How does a small helical protein hold on to a surface where oily side chains lie close beside charged ones? It has to cover the hydrophobic groups snugly without stranding polar groups that would otherwise face water. That is the problem posed by this site on a DUF3231 family protein from Bacillales, and the binder is a 68-residue minibinder with three helices.

Target sequence: MTKGIEALASLLKNFIDEEPKPPLHVGEVMDLWTSYTAFHEAHSLYQVGINCTTDQDLIHVLEQALETSRKDTKMIEEFLLHEGVPLPLVNANKPVSRANSIPEGAKLTDDELANLISVKVAASIIYCAQAMSKTVRSDVGIMFFDIQVHLMKFAAPLKNLMKKRGWLRIPPPYLPPGSPN

Starting binder: MEVILEIYEEVSKKDKEMAKEFQSKIQRLVEVFRKLKKNPGNPEYAREVAEAYASLSALAFEILEKLS

Folding the sequences together gives this model.
Amino acid sequence: MTKGIEALASLLKNFIDEEPKPPLHVGEVMDLWTSYTAFHEAHSLYQVGINCTTDQDLIHVLEQALETSRKDTKMIEEFLLHEGVPLPLVNANKPVSRANSIPEGAKLTDDELANLISVKVAASIIYCAQAMSKTVRSDVGIMFFDIQVHLMKFAAPLKNLMKKRGWLRIPPPYLPPGSPN
Amino acid sequence: MEVILEIYEEVSKKDKEMAKEFQSKIQRLVEVFRKLKKNPGNPEYAREVAEAYASLSALAFEILEKLS
């Protein structure tokens, strides 16, 4: 057990750190640069959700998502700076607001918020798959894999909460023509 | 990297067969990636790398569901 994990850790370190590294290609740079921008945009949505909802379970899920995403974007930021890639301009952090101070017409309902975030998370998981599949740099490929796993870890508790609250849209079963009465 | 080690450690406690499979997929990824690194323009090696990542991701997702 301990011997197995040490062997795997050594293998991965060698895989990621092996020199000489090929130059980043334009696709890898673009994927990292675009992901950094998009994930910062998601921070605004998570904070809007935290501001609008009074559901403590939803707040907890969103706070965990925000914390994880900030760590992931910091990792991308440090990588881009180390490689000499200029950072994109990103939105300022969304300020904290109390739910009872927000006009009702400006709020998203919990149902609307959970569904918007669920779609964005699913799209981000797909984007990570596309990004890692294009890599020639193992360090970039593993970075997108790590981010994808973080998104998967967030997606599961969000989906479970959506089921519990009735926010999940389940398509009806297909009924072929001529179904019996 | 740390995510991969976390997954391996946690699944090793609950299902040694899945842990072995997970390790095998990592080893496959490393193997095909080294072929691509030596011949970066080779479309067959690029396809093998993409398949190795997809296979690893699918198993990681399955493991995460089992652990949850």

All structures here are computed, and every effect comes from comparing predicted interfaces, with nothing measured. Each candidate carries one or more swaps and is compared with the template, the best design so far.

At the start, the binder's first helix lies across the target's I5, L8 and L12 and reaches F145 and V149. Its second helix covers the target's L11 and F15, and its third runs along M132, F145 and M152.

The binder bearing Y8N is predicted to stick to the target far worse than the template. In the first helix, Y8 rests against the target's G4, I5 and L8, whereas with asparagine no reliable bound arrangement emerges. A small amide probably cannot replace the broad ring over this hydrophobic patch.

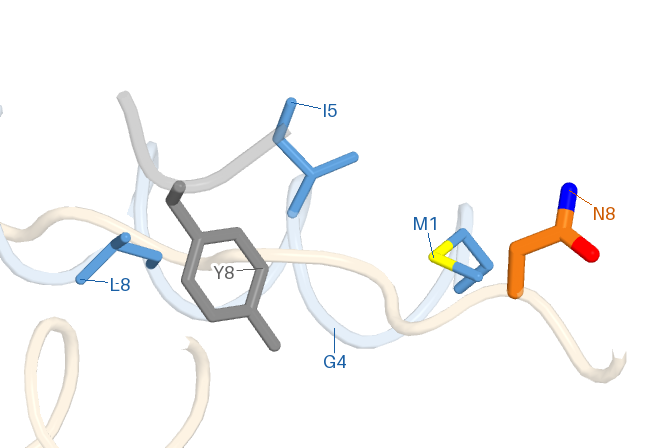
Y8N laid onto the template's pose near target G4, I5 and L8, with the old side chain gray, the new one orange and target residues blue. Each close-up shows one of several predicted models, with close polar atoms joined by dashes; a bond that most other predictions lack is treated as absent in the text.

With I4W, the modelled grip is far weaker. Like isoleucine, tryptophan contacts the target's L12, I142 and F145, and it adds a hydrogen bond to D146. However, binder M1 loses target K13 and binder L29 loses target F15, suggesting that the bulky ring disturbs the wider fit.

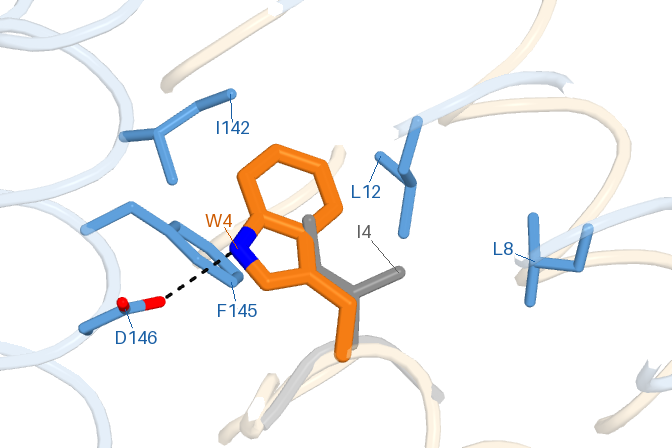
I4W among target L8, L12, I142, F145 and D146.

The L5I candidate matches the template in predicted binding. Both isomers lie against the target's L8, A9 and L12, so this first-helix position seems to tolerate a shift in branching.

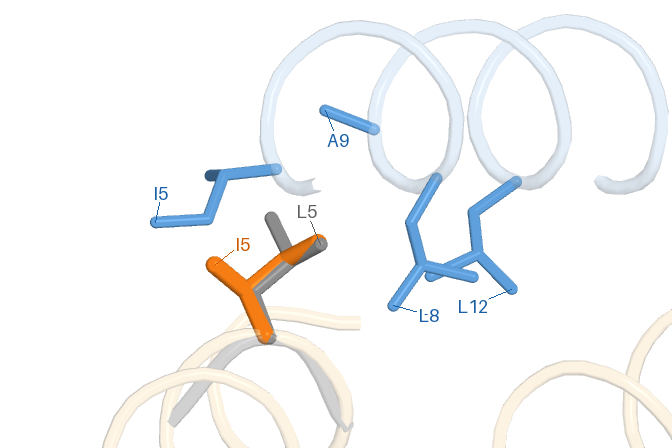
L5I beside target I5, L8, A9 and L12.

Carrying I7F, the binder is expected to stick less well than the template. The ring keeps isoleucine's contact with target V149, but the salt bridge to target K153 passes from binder E6 to E10. The larger side chain may force its neighbors to readjust.

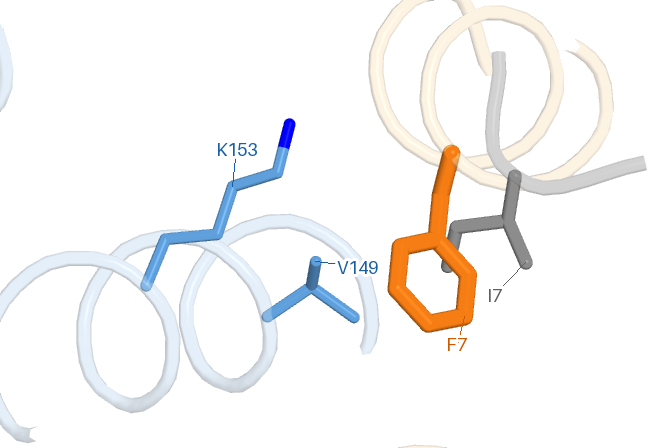
I7F with target V149 and K153.

With L56E, the computed grip is about the same. In the third helix, glutamate touches target F145 as leucine did, perhaps through its methylene groups. Binder F22 also reaches F145, and I26 and Q27 reach target L11, while binder I4 loses target I142. The template keeps leucine.

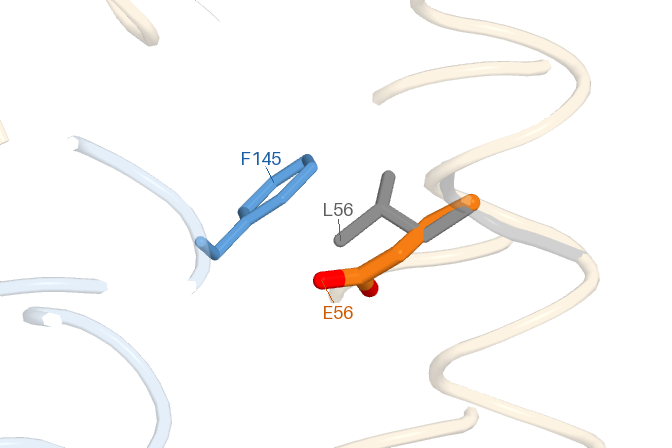
L56E next to target F145.

The binder with L56V underperforms the template in the prediction. Valine still meets target F145, but binder I4 loses target I142 and binder L64 loses target M152, despite new contacts elsewhere. Since glutamate is tolerated, the trouble may be valine's shorter reach or its beta branching, which suits helices poorly.

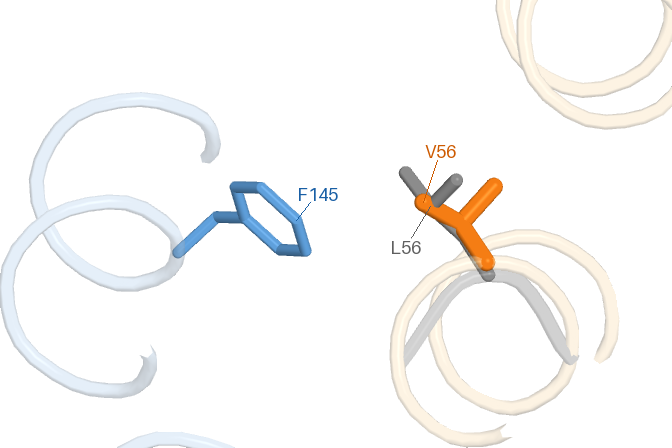
L56V next to target F145.

E9A/L64R is predicted to make the binder stick less well. Alanine retains little of E9's contact with target I5. In the third helix, arginine gives up leucine's packing against the target's M152 and K153 and brings a positive charge near that lysine, whose salt bridge to binder E6 disappears. Repulsion is plausible, but neither swap is tested alone.

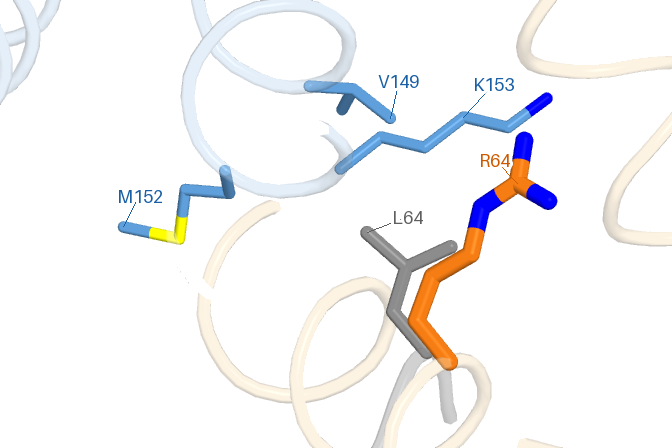
L64R near target V149, M152 and K153.

With V3L/L5W, the modelled grip weakens sharply. Leucine keeps valine's contacts with the target's D146, V149 and H150, while tryptophan trades target L12 for I5. Binder M1 loses the target's L12 and K13, along with its backbone hydrogen bond to D146. Added bulk may displace the start of the helix, though either swap could be responsible.

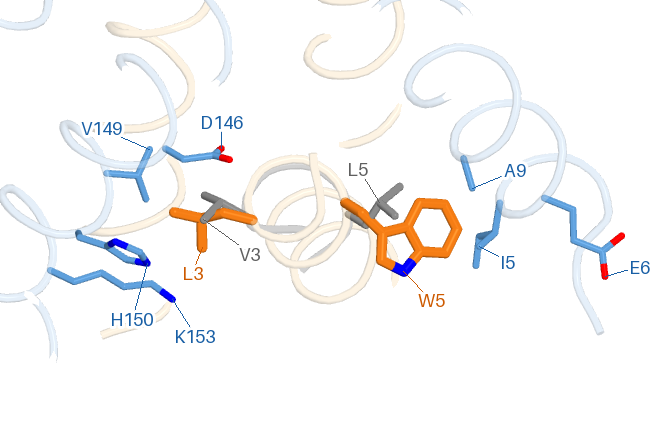
V3L/L5W with target I5, A9, D146, V149 and H150.

The Y8Q candidate falls far short of the template in predicted binding. Tyrosine's contacts with the target's G4, I5 and L8 give way to a complex that cannot be modelled with confidence. Glutamine is longer than asparagine, but apparently no better a substitute for the ring.

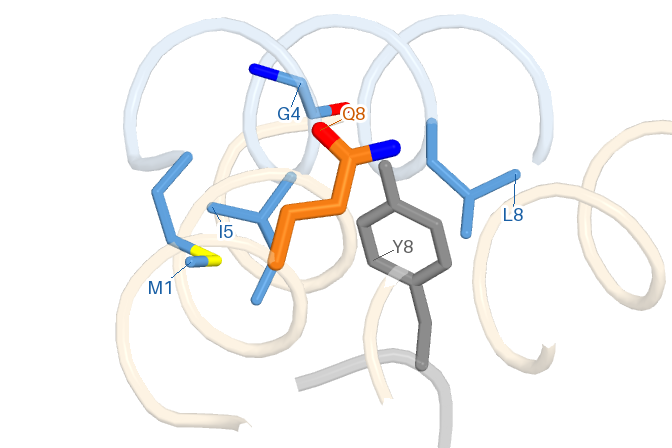
Y8Q laid onto the template's pose near target G4, I5 and L8.

The binder bearing M1D is predicted to stick better than the template. In the loop before the first helix, methionine touches the target's L12, K13 and I16 and makes a backbone hydrogen bond to D146. Aspartate gives these up and sits near the like charge of D146, and binder I4 loses target I142, so the contacts do not explain the gain. Aspartate often stabilizes the start of a helix, which is one possibility. This candidate becomes the template.

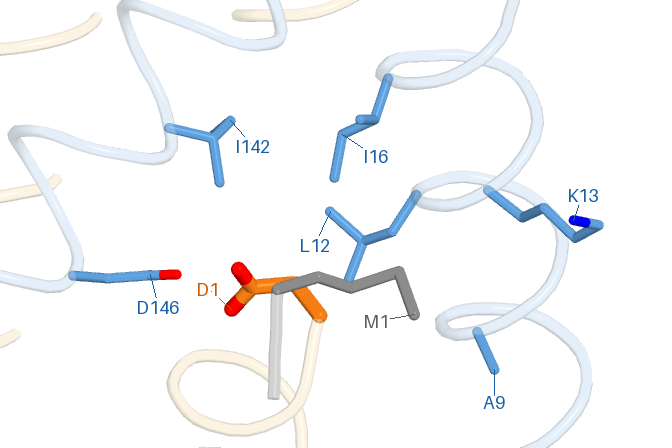
M1D near target L12, K13, I16 and D146.

With L5I on this new template, the expected grip is about the same. Isoleucine again preserves leucine's contacts with the target's L8, A9 and L12, consistent with similar volume being enough here. Leucine stays.

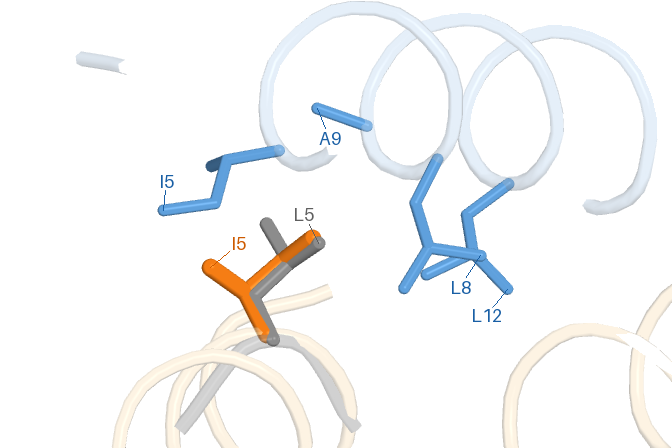
L5I against target I5, L8, A9 and L12.

The binder with I7V is computed to underperform the template. One carbon smaller, valine only grazes target V149, which isoleucine contacts well. Binder L64 now meets V149, and binder L29 loses target F15. Taken with I7F, this suggests a narrow size preference at position 7.

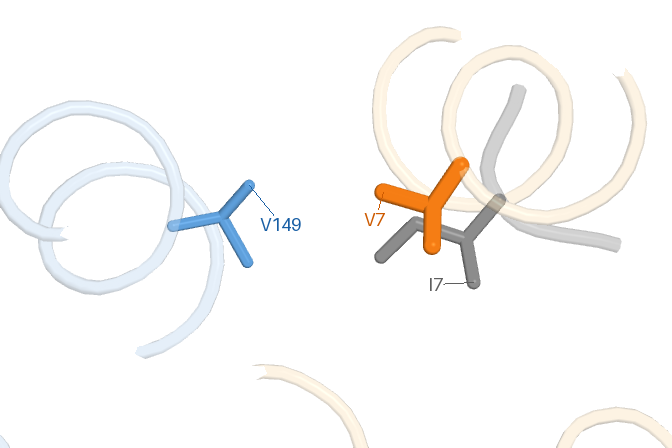
I7V facing target V149.

Bearing K37R, the binder is expected to stick as well as the template. In the second helix, both side chains form a salt bridge with target E18 and a hydrogen bond to the backbone of target P20. Either positive group seems to serve, and lysine is retained.

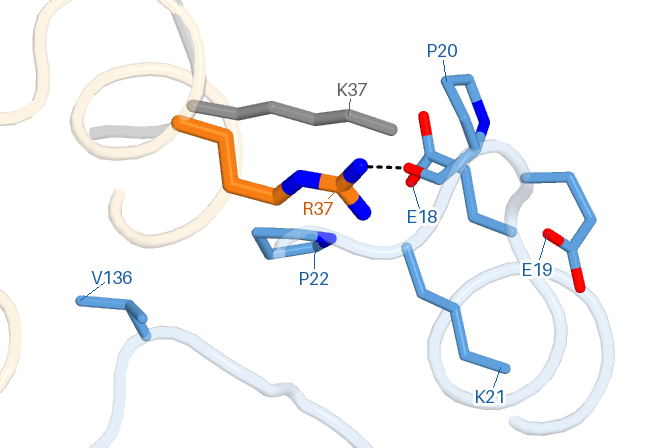
K37R near target E18 and P20.

With I4L, the predicted grip is weaker. Leucine touches the target's L12 and F145 as isoleucine does, and a few contacts form elsewhere, but binder E6 loses its salt bridge to target K153. Given that tryptophan also fares poorly, the site may prefer isoleucine's particular shape.

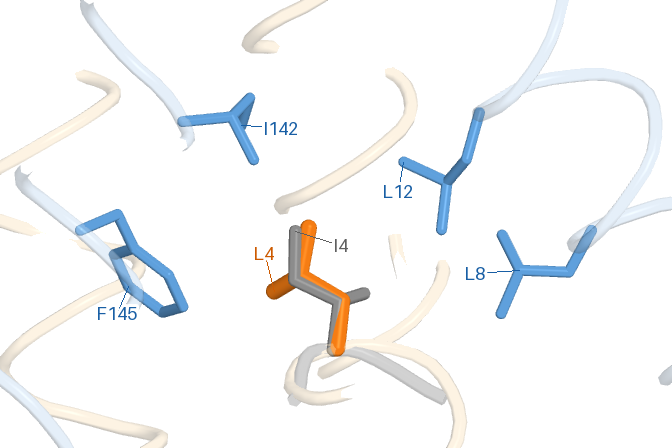
I4L among target L8, L12, I142 and F145.

The I7L/E17A candidate matches the template in modelled binding. Leucine maintains the contact with target V149, while position 17, in the second helix, has no lasting contact either way. This fits the size preference at position 7, although the swaps are not separated. Neither is carried forward.

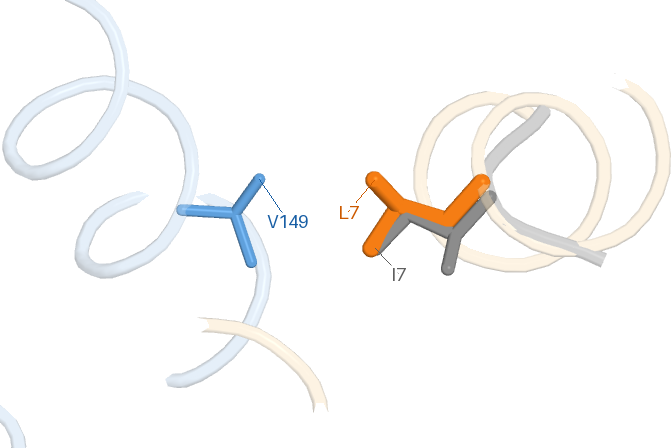
I7L facing target V149.

The binder bearing V3T/F33N is predicted to stick better than the template. Threonine, close to valine in shape, stays against the target's D146 and V149, and now hydrogen bonds to H150. In the second helix, asparagine gives up phenylalanine's packing along target T135 to S138, but keeps F15 and hydrogen bonds to the backbone of V136. Binder I4 regains target I142, and binder K37 hydrogen bonds to target S138. Both swaps plausibly supply partners for polar target groups, though their shares of the gain are unknown. Both enter the template.

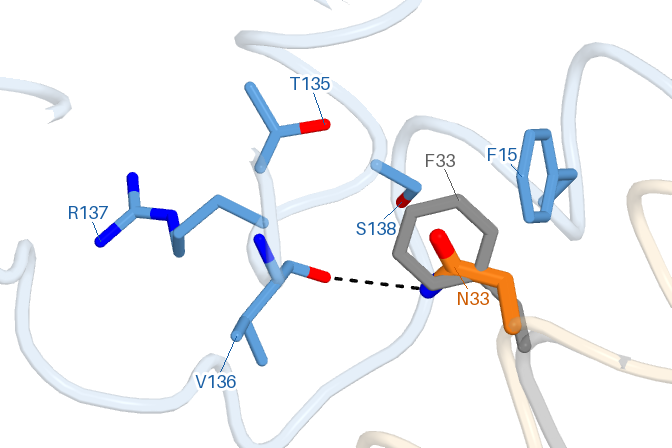
F33N with target F15, T135, V136, R137 and S138.

With Y8K, the computed grip is far weaker. Replacing the ring that covers the target's G4, I5 and L8 again leaves no dependable model of the complex. Lysine's long but slender, charged chain seems to cover the patch no better than the amides do.

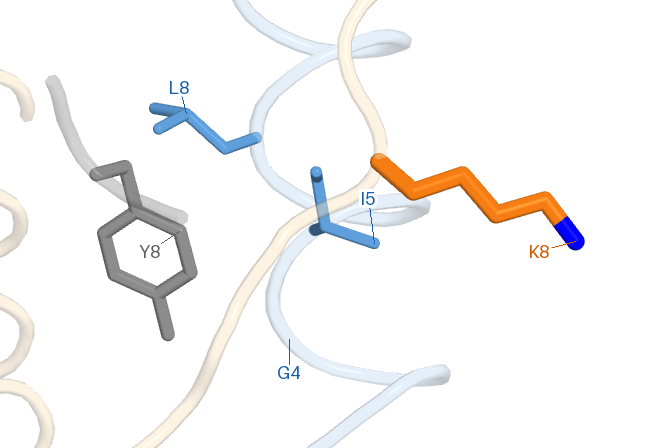
Y8K laid onto the template's pose near target G4, I5 and L8.

The binder with N33I/F61L underperforms the template in the prediction. Isoleucine still touches target F15 but cannot make asparagine's side-chain hydrogen bond to target V136, and binder L29 loses F15. In the third helix, leucine keeps phenylalanine's contact with target M152. The missing hydrogen bond may matter, but so may the missing ring.

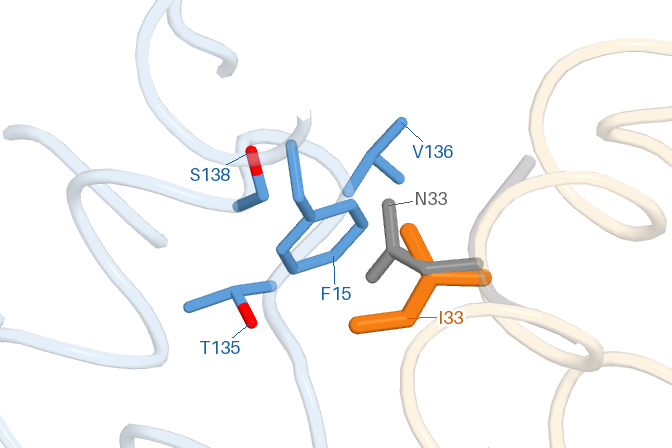
N33I near target F15, T135, V136 and S138.

The best design overall carries M1D/V3T/F33N. It is predicted to bind far better than the starting binder, with a confidently modelled interface.

Final binder: DETILEIYEEVSKKDKEMAKEFQSKIQRLVEVNRKLKKNPGNPEYAREVAEAYASLSALAFEILEKLS

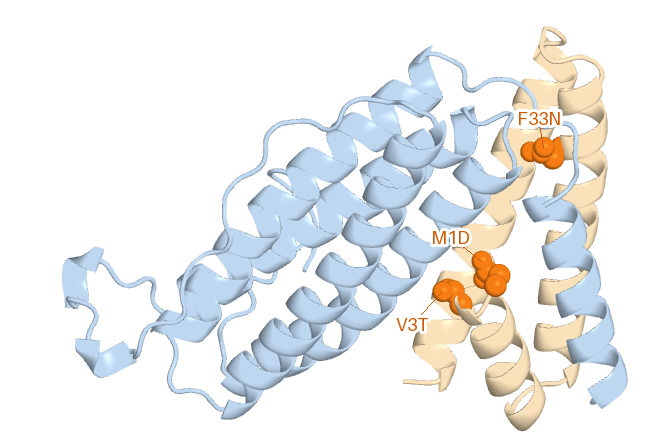
The whole final complex, with the target pale blue, the binder pale orange and side chains that differ from the start as orange spheres.

For this target, the predictions favor a closely fitted hydrophobic center, carried largely by the binder's first helix. Position 8 calls for tyrosine's ring over the target's G4, I5 and L8, with asparagine, glutamine and lysine all to be avoided. Position 4 prefers isoleucine against the target's L12, I142 and F145. Positions 5 and 7 appear to accept leucine or isoleucine, but large aromatics at 4 and 7, valine at 7 and the bulky V3L/L5W pair fare poorly.

In the third helix, leucine or glutamate at 56 suits target F145 better than valine. F61 and L64 lie against target M152 and seem worth keeping, as does avoiding a positive charge near target K153, though the evidence comes only from paired swaps.

Around that center, the predictions favor polar side chains: aspartate at position 1, lysine or arginine at 37, and threonine at 3 together with asparagine at 33, placed to hydrogen bond with the target's H150 and the backbone of V136.